Eighteen variants of a designed minibinder against FMN-dependent NADPH-azoreductase

Target, FMN-dependent NADPH-azoreductase: MNMLVINGTPRKHGRTRIAASYIAALYHTDLIDLSEFVLPVFNGEAEQSELLKVQELKQRVTKADAIVLLSPEYHSGMSGALKNALDFLSSEQFKYKPVALLAVAGGGKGGINALNNMRTVMRGVYANVIPKQLVLDPVHIDVENATVAENIKESIKELVEELSMFAKAGNPGV
Starting binder, 79 residues: SPDSEAYIRGLGILMKLLNKQYQKAKTVSEKLPIVKAYYNLLKLKRIYYAAKGNKEKAESLARFEREYEDWIRSLEAQQ

Structure prediction before any mutation:
């Protein structure tokens, strides 16, 4: 099974990148890191899809059997970087594809709005977002050691296990 | 004309081959020369459409060229 992790933060030194990198390394996934994989601003012109980096984005998402989307919560939504990347994509890449959502919040009851925003967008591209989701607060990220806290590791494992289950159910014979 | 059609079709074939090479590349070192070559083909394509009087297509390609110029500069900074 080919799993793709998308780090939705534009920030190279942020908590979202730490969480995305942890998951990608532990489960040996492909990783699109939007802090390093810089896209132009989506402008709606058909020719923009011919850009090599846009074609790469499309190919890597198409190839994935399951996707983990991570985003910080910015202004009650996903990051602009993530939304911009998603605007280059469509149901051609996402239709019936299992997706798990993680939001990285500031710890004050935030995160749920970003999760809902991402879920709405995933519905728009016909993705199959799994029921389980996570909010990661600052206490869940060990910035000094560039890893996640011990007490959130089981929740992340359960999320990835549920995602894998839906990927197998959606692709009989996988 | 047939010569004109063959020229633009040839550019399209070369750009398609560069895209295939790009999708196999993993490092900045591998990606940068491919991106530069693709950029040069975009310039030739723009010149072709400008010469044919297709201003709208030429202007669209000029916008793409600027995207590649920014991208090349970014990749060069990473080396």
């Amino acid at each position: 099974m080919n799993m793709l992790v998308i780090n939705g933060t534009p920030r190279k030194h942020g908590r979202t990148r730490i969480a995305a990198s942890y998951i990608a390394a532990l489960y040996h996934t492909d990783l699109i890191d939007l802090s390093e994989f810089v896209l132009p601003v989506f402008n709606g012109e058909a020719e923009q899809s011919e850009l090599l980096k846009v074609q790469e984005l499309k190919q890597r998402v198409t190839k994935a059997d399951a996707i983990v989307l991570l985003s910080p919560e910015y202004h009650s939504g996903m990051s602009g970087a993530l939304k911009n990347a998603l605007d280059f994509l469509s149901s051609e890449q996402f239709k019936y594809k299992p997706v798990a959502l993680l939001a990285v919040a500031g710890g004050g009851k935030g995160g749920i709005n970003a999760l809902n925003n991402m879920r709405t967008v995933m519905r728009g591209v016909y993705a199959n977002v799994i029921p389980k989701q996570l909010v990661l607060d600052p206490v869940h990220i060990d910035v000094e050691n560039a890893t996640v806290a011990e007490n959130i590791k089981e929740s992340i494992k359960e999320l990835v296990e549920e995602l894998s289950m839906f990927a197998k159910a959606g692709n009989p014979g996988v | 004309s047939p010569d004109s059609e063959a020229y633009i079709r040839g550019l399209g074939i070369l750009m398609k081959l560069l895209n295939k090479q790009y999708q196999k590349a993993k490092t900045v070192s591998e990606k940068l020369p491919i991106v530069k070559a693709y950029y040069n083909l975009l310039k030739l394509k723009r010149i072709y459409y400008a010469a044919k009087g297709n201003k709208e297509k030429a202007e669209s390609l000029a916008r793409f060229e600027r995207e590649y110029e920014d991208w090349i500069r970014s990749l060069e900074a990473q080396q």

Every structure and outcome here is a model's prediction, not a measurement, and experiments could disagree.

1. The first variant carried Q23Y/W71E, on helices 1 and 3 of the binder. It was expected to reduce affinity by a wide margin, so the starting design stayed as the reference. There, binder Q23 packed against E56 and Q59 of the target, while W71 lay over target L52 and K53. The model could not place the variant reliably, so its new contacts are unknown. One plausible reason is that glutamate gave up the broad aromatic surface W71 offered to L52, but the two edits were not separated.

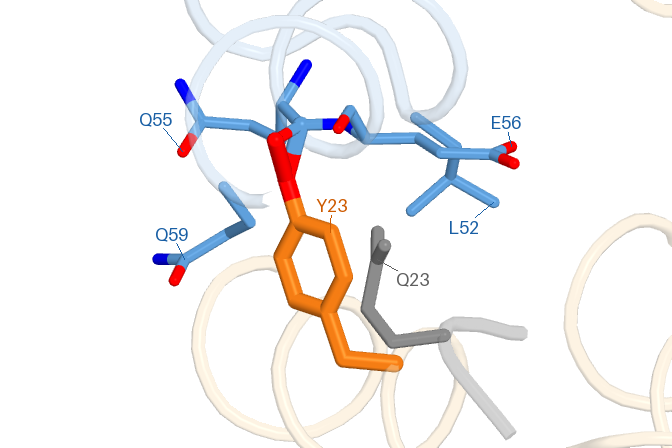
Q23Y in close-up, with the old side chain in gray, the new one in orange and target residues L52, Q55, E56 and Q59 in blue. These views use one predicted model apiece and draw its polar contacts as dashes; only those that persist from model to model count as bonds in the text.

2. N19I/K31W changed helix 1 and helix 2 of the binder. A large predicted loss of affinity followed, and neither edit was kept. In the reference, N19 packed against target L52, and K31 formed a salt bridge with target E56. Tryptophan has no charge with which to keep that salt bridge, though how much this mattered is unclear. The variant had no dependable placement, so nothing can be said about what I19 or W31 touched.

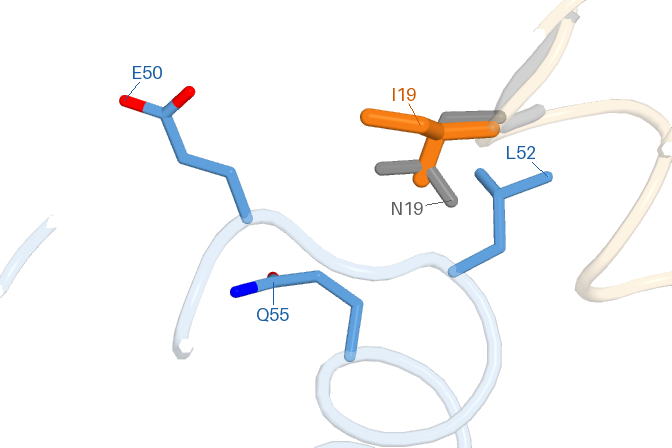
N19I in close-up, the variant laid onto the earlier design's pose, with target residues E50, L52 and Q55.

3. E5P/F64N paired an edit near the start of helix 1 with one on helix 3. This variant was expected to enhance affinity, a plain gain, and both edits were carried forward into a new reference. Position 5 had no steady contact with the target before or after. F64 had packed against target E47, Q48 and L51; N64 kept L51 and added an H-bond to the backbone of E47. Elsewhere, binder Y38 and K45 both picked up contacts with target E50, K45 through a salt bridge, while K31 lost its salt bridge with E56. The inference is that a smaller, polar side chain suited position 64, though E5P came with it and may share the credit.

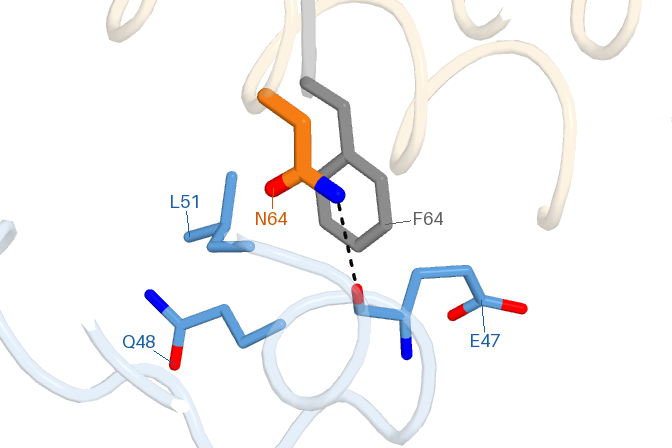
F64N in close-up, with target residues E47, Q48 and L51.

4. L42Y/S60Q came next, on helices 2 and 3 of the binder. The prediction was a large drop in affinity, and the reference did not change. L42 had only grazed target E50, but S60 was well engaged, with H-bonds to target E45 and E47 and packing against E47. Glutamine is also polar but considerably larger than serine, so crowding at position 60 is a possible cause. The added bulk of Y42 is another, and with no trustworthy placement the two cannot be told apart.

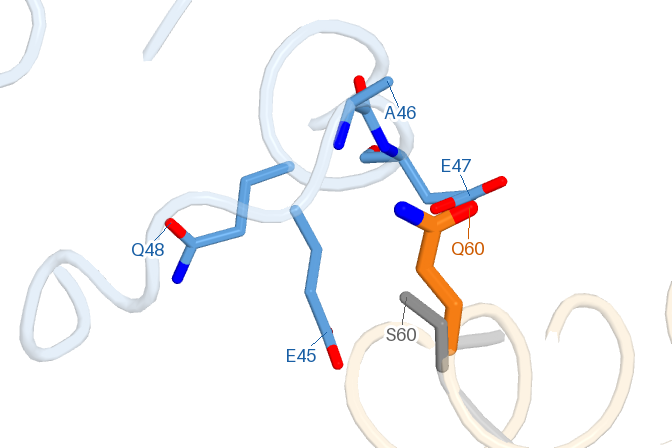
S60Q in close-up, the variant laid onto the earlier design's pose, with target residues E45, A46, E47 and Q48.

5. Q23R/E67M altered helix 1 and helix 3 of the binder. Affinity was expected to fall sharply, and both edits were dropped. R23 still packed against target Q59 and gained an H-bond to it, but no longer packed against E56. M67 rested on target P40, just as E67 had. On paper this looks close to an even trade, and a positive charge near E56 might even have seemed helpful. The contacts do not explain so large a loss.

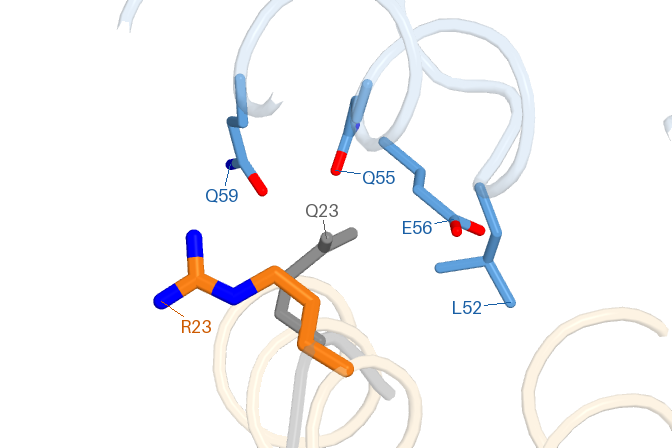
Q23R in close-up, with target residues L52, Q55, E56 and Q59.

6. K45Q was a single edit on helix 2 of the binder. It was expected to reduce affinity greatly, and K45 was retained. In the reference, K45 made a salt bridge with target E50; Q45 had no steady contact with the target at all. Several neighbors rearranged: K31 and R63 gained salt bridges with target E56 and E47, while S60 lost its H-bond to E45 and Y38 its packing on E50. Glutamine is polar but uncharged, so the likeliest reason is the lost charge pairing with E50, which the new salt bridges did not make up for.

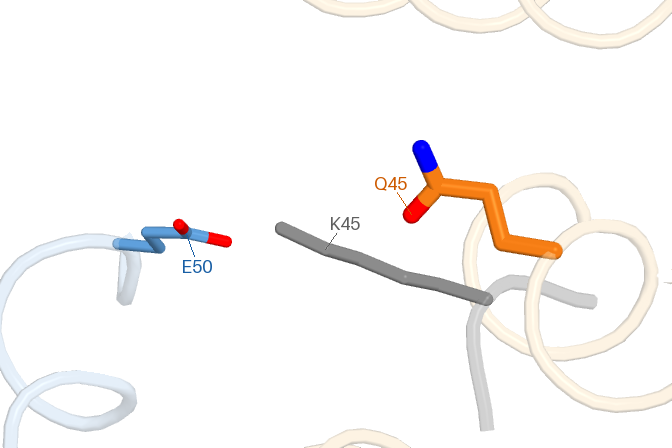
K45Q in close-up, with target residue E50.

7. S60M tested position 60 on helix 3 of the binder by itself. The model again forecast a severe loss of affinity, so S60 stayed. The serine had been H-bonded to target E45 and E47 and packed against E47. Methionine is larger, and its side chain is a poor H-bond partner, which probably made it a bad match for this acidic stretch of the target. The variant's placement was too uncertain to show where M60 went.

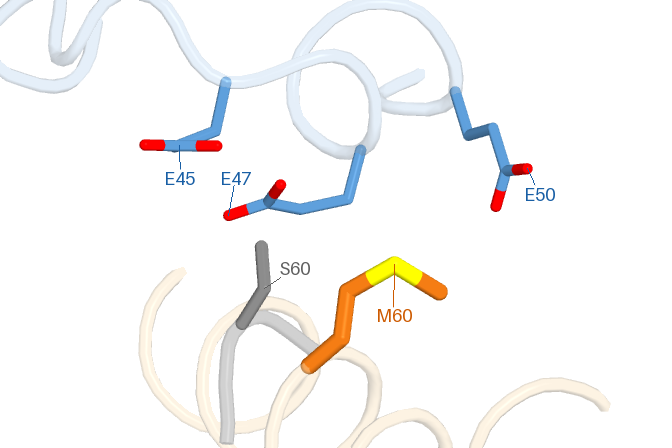
S60M in close-up, with target residues E45, E47 and E50.

8. V35A/R63K combined a trim on helix 2 with a swap of one positive charge for another on helix 3. Despite how mild it looks, this variant was expected to reduce affinity heavily, and the reference stood. A35 brushed target L52 much as V35 had, and K63 preserved the salt bridge that R63 made with target E45. The listed contacts therefore give no reason for the result, and either edit, or both, could be responsible.

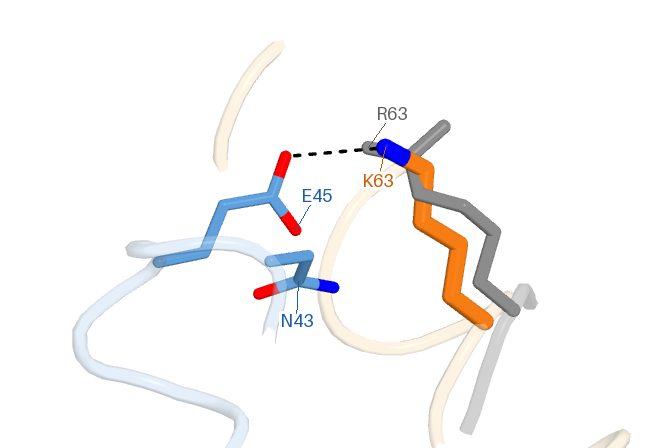
R63K in close-up, with target residues N43 and E45.

9. L61Y was a single edit on helix 3 of the binder. It was expected to enhance affinity, by a plain margin, and Y61 joined the reference. L61 had packed only against target E47. Y61 packed against both E47 and E50 and formed an H-bond to E50. Some contacts went the other way: Y38 stopped packing on E50, K57 on E47, and S60 lost its H-bond to E47. The probable benefit is that tyrosine is larger than leucine and carries a hydroxyl, so it can both pack and H-bond beside these glutamates.

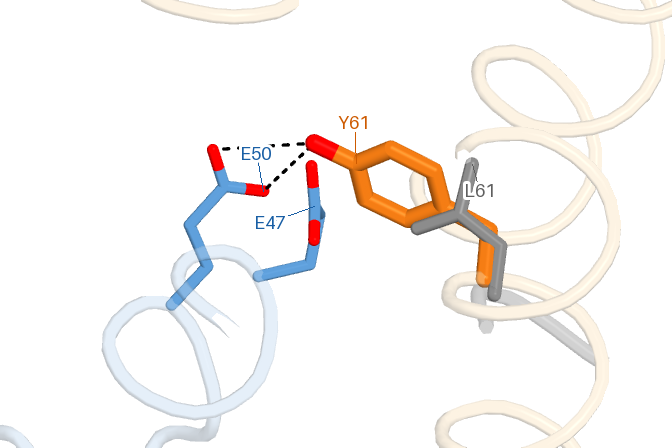
L61Y in close-up, with target residues E47 and E50.

10. W71L took position 71 on helix 3 from one hydrophobic residue to a smaller one. Predicted affinity dropped steeply, and W71 was restored. L71 still packed against target L52 but lost K53, and the whole binder shifted on the target. With that shift, Y22 gave up its packing on L52 and its H-bond to E56, and N19 moved from L52 to Q55. New contacts from K45 and N64 to target E50 did not compensate. Leucine is hydrophobic too, so the missing feature was probably the size of the aromatic side chain.

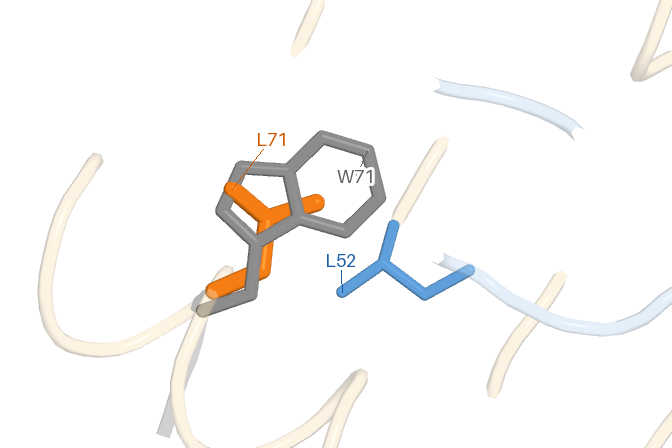
W71L in close-up, the old binder laid onto the new pose, with target residue L52.

11. Y22G/L42F removed a side chain on helix 1 and enlarged one on helix 2. This variant was expected to reduce affinity by a large amount, and neither edit survived. Y22 had packed against target L52 and E56 and H-bonded to E56; G22 merely skimmed L52. F42, by contrast, packed against target E50 and L51, where L42 had hardly reached L51. N19 and Y68 also lost their packing on L52. Glycine has no side chain to replace what Y22 did, which may account for the loss, though L42F was not tested alone.

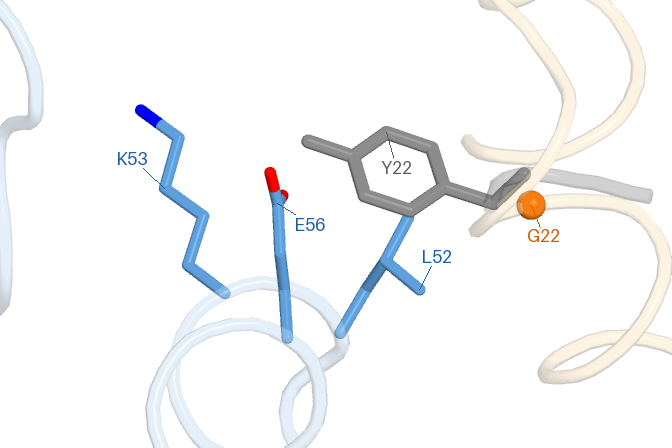
Y22G in close-up, with target residues L52, K53 and E56.

12. R63Y changed position 63 on helix 3 alone. A marked loss of affinity was predicted, and R63 remained in the reference. The arginine's salt bridge with target E45 disappeared, and Y63 made only slight contact with target V41, N43 and Q48. Binder Q23 also stopped packing on E56. Tyrosine has no positive charge to offer E45, which is the most likely reason for the decline.

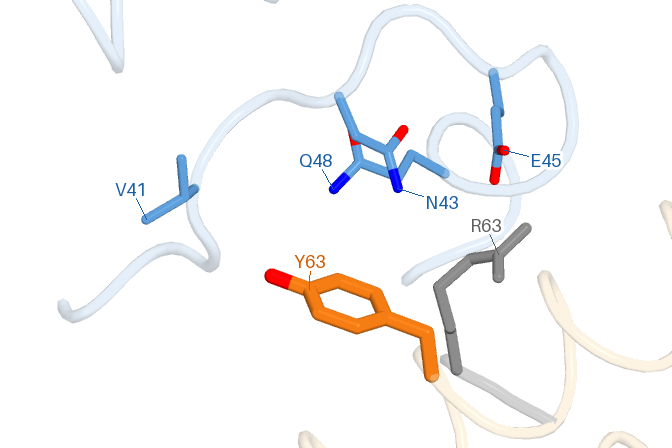
R63Y in close-up, with target residues V41, N43, E45 and Q48.

13. Y68R placed a positive charge on helix 3 of the binder. It was expected to reduce affinity strongly, so Y68 was kept. Y68 had packed against target L51 and L52 and H-bonded to the backbone of L52. R68 retained the L52 packing and formed H-bonds to Q55 and the backbone of E50, but lost L51. The binder also shifted, costing N19 and Y22 their packing on L52 and Y22 its H-bond to E56. More polar contacts evidently did not offset this; losing an aromatic ring beside two leucines is a reasonable explanation.

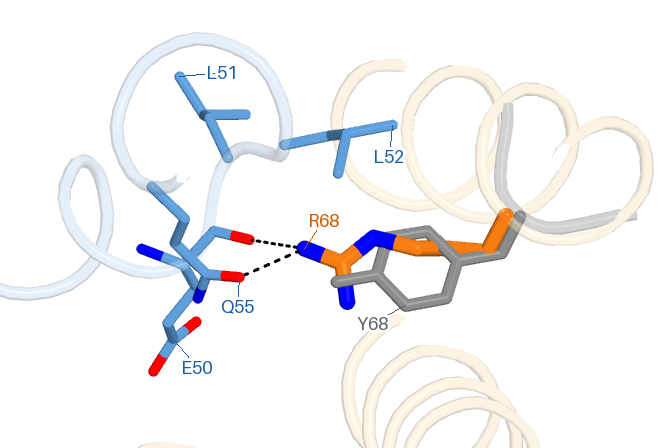
Y68R in close-up, the old binder laid onto the new pose, with target residues E50, L51, L52 and Q55.

14. K57Y/E67R made two changes on helix 3 of the binder. The forecast was much weaker binding, and the reference held. Y57 packed against target E47, which K57 had only just reached, and R67 sat on target P40 as E67 had. Y38 regained packing on E50, and S60 an H-bond to E47. Judged by contacts alone, this variant looks no poorer than its parent, so the result is unexplained and cannot be pinned on either edit.

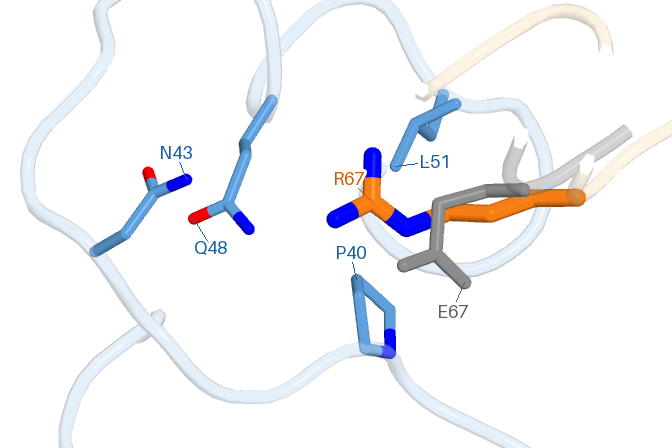
E67R in close-up, with target residues P40, N43, Q48 and L51.

15. N64K/E67V also fell entirely on helix 3 of the binder. Affinity was expected to be reduced substantially, and both positions reverted. In the reference, N64 H-bonded to the backbone of target E47 and packed against L51, while E67 packed against P40. The model gave no firm placement for the variant, so the fate of those contacts is unknown. Lysine is longer than asparagine and may have fitted poorly at 64, but V67 could equally be to blame.

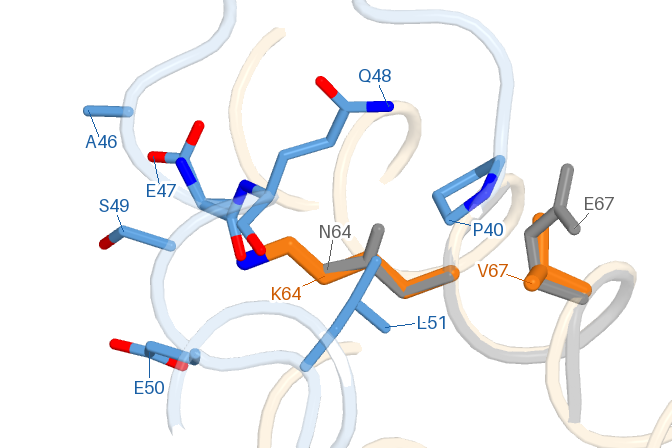
N64K and E67V in close-up, the variant laid onto the earlier design's pose, with target residues P40, A46, E47, Q48, S49, E50 and L51.

16. E67F was a single edit on helix 3 of the binder. It was expected to enhance affinity by a large margin, and F67 entered the reference. E67 had packed only against target P40. F67 packed against V38, L39, P40, L51 and K53, and W71 gained packing on V38 as well. Y38 picked up packing on E50, while Q23 lost E56. The likely reason is that a large aromatic side chain suits this mostly hydrophobic patch far better than a charged one.

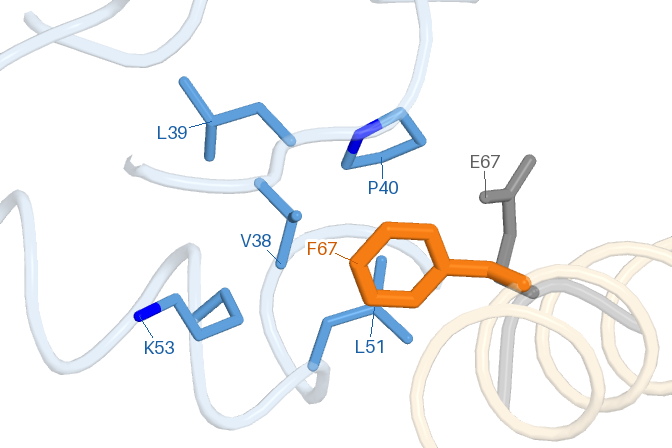
E67F in close-up, with target residues V38, L39, P40, L51 and K53.

17. N19I/E59A returned to position 19 on helix 1 and added an edit on helix 3. The variant was expected to reduce affinity considerably, and the reference was unchanged. N19 now packed against target L52 and H-bonded to Q55; I19 packed against both residues but, lacking a polar group, could not keep the H-bond. Position 59 had no steady target contact in either version, and W71 lost its packing on V38. The lost H-bond is a possible contributor, but seems small for a result of this size.

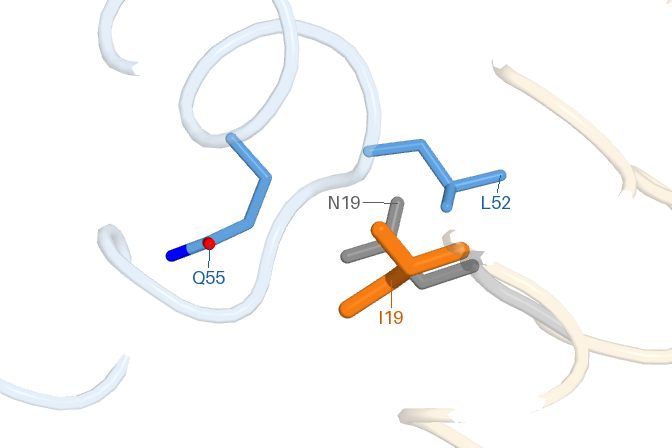
N19I in close-up, with target residues L52 and Q55.

18. M15N/Y38A changed helix 1 and helix 2 of the binder. This variant was expected to enhance affinity, again a plain gain, and both edits were carried forward. M15 had packed against target E50, whereas N15 H-bonded to its backbone. Y38 had H-bonded to that same backbone and to Q55, and packed against E50 and L52; A38 kept only the L52 packing. N19 added packing on Q55, and Y68 lost its packing on L52. N15 may have stood in for part of what Y38 did, but the contacts do not show why the exchange came out ahead, and the edits were not tried apart.

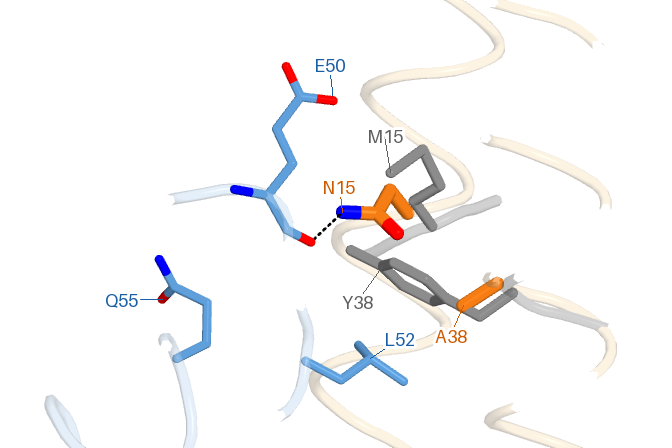
Y38A and M15N in close-up, with target residues E50, L52 and Q55.

That variant was the overall best. It differs from the starting design by E5P, M15N, Y38A, L61Y, F64N and E67F, and together these are expected to enhance affinity greatly.

Final binder: SPDSPAYIRGLGILNKLLNKQYQKAKTVSEKLPIVKAAYNLLKLKRIYYAAKGNKEKAESYARNERFYEDWIRSLEAQQ

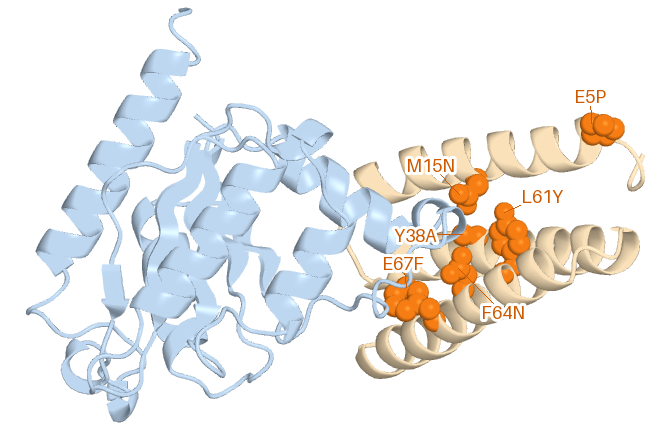
The whole final complex, target in pale blue and binder in pale orange, with the side chains that differ from the start shown as orange spheres.

What the predictions favor is a binder that matches two kinds of surface on this target. The first is a hydrophobic patch around V38, L39, P40, L51 and L52. Helix 3 of the binder covers it, and large aromatics are favored there: F67, Y68 and W71. The single edits E67F, Y68R and W71L support this most directly. M, R and V at position 67 all did poorly, but each came with a second edit.

The second is the acidic stretch with E45, E47 and E50. The predictions favor a positive charge at positions 45 and 63, since K45Q and R63Y each failed alone. R63K also lost, alongside V35A, so charge may not be all that matters at 63. Y61 is favored for combining packing with an H-bond. Position 60 seems to want the small, polar serine, as both larger replacements did badly. N64 looks suitable too, though it arrived with E5P.

On helix 1, Y22, N19 and Q23 are best left alone, with less certainty because every edit there was paired. N15 and A38 are favored only as a pair. The things to avoid are shrinking or charging the aromatics over the leucines, neutralizing K45 or R63, and adding bulk at position 60. Contact lists deserve some caution as well: several variants kept or gained contacts and were still predicted to bind much more weakly.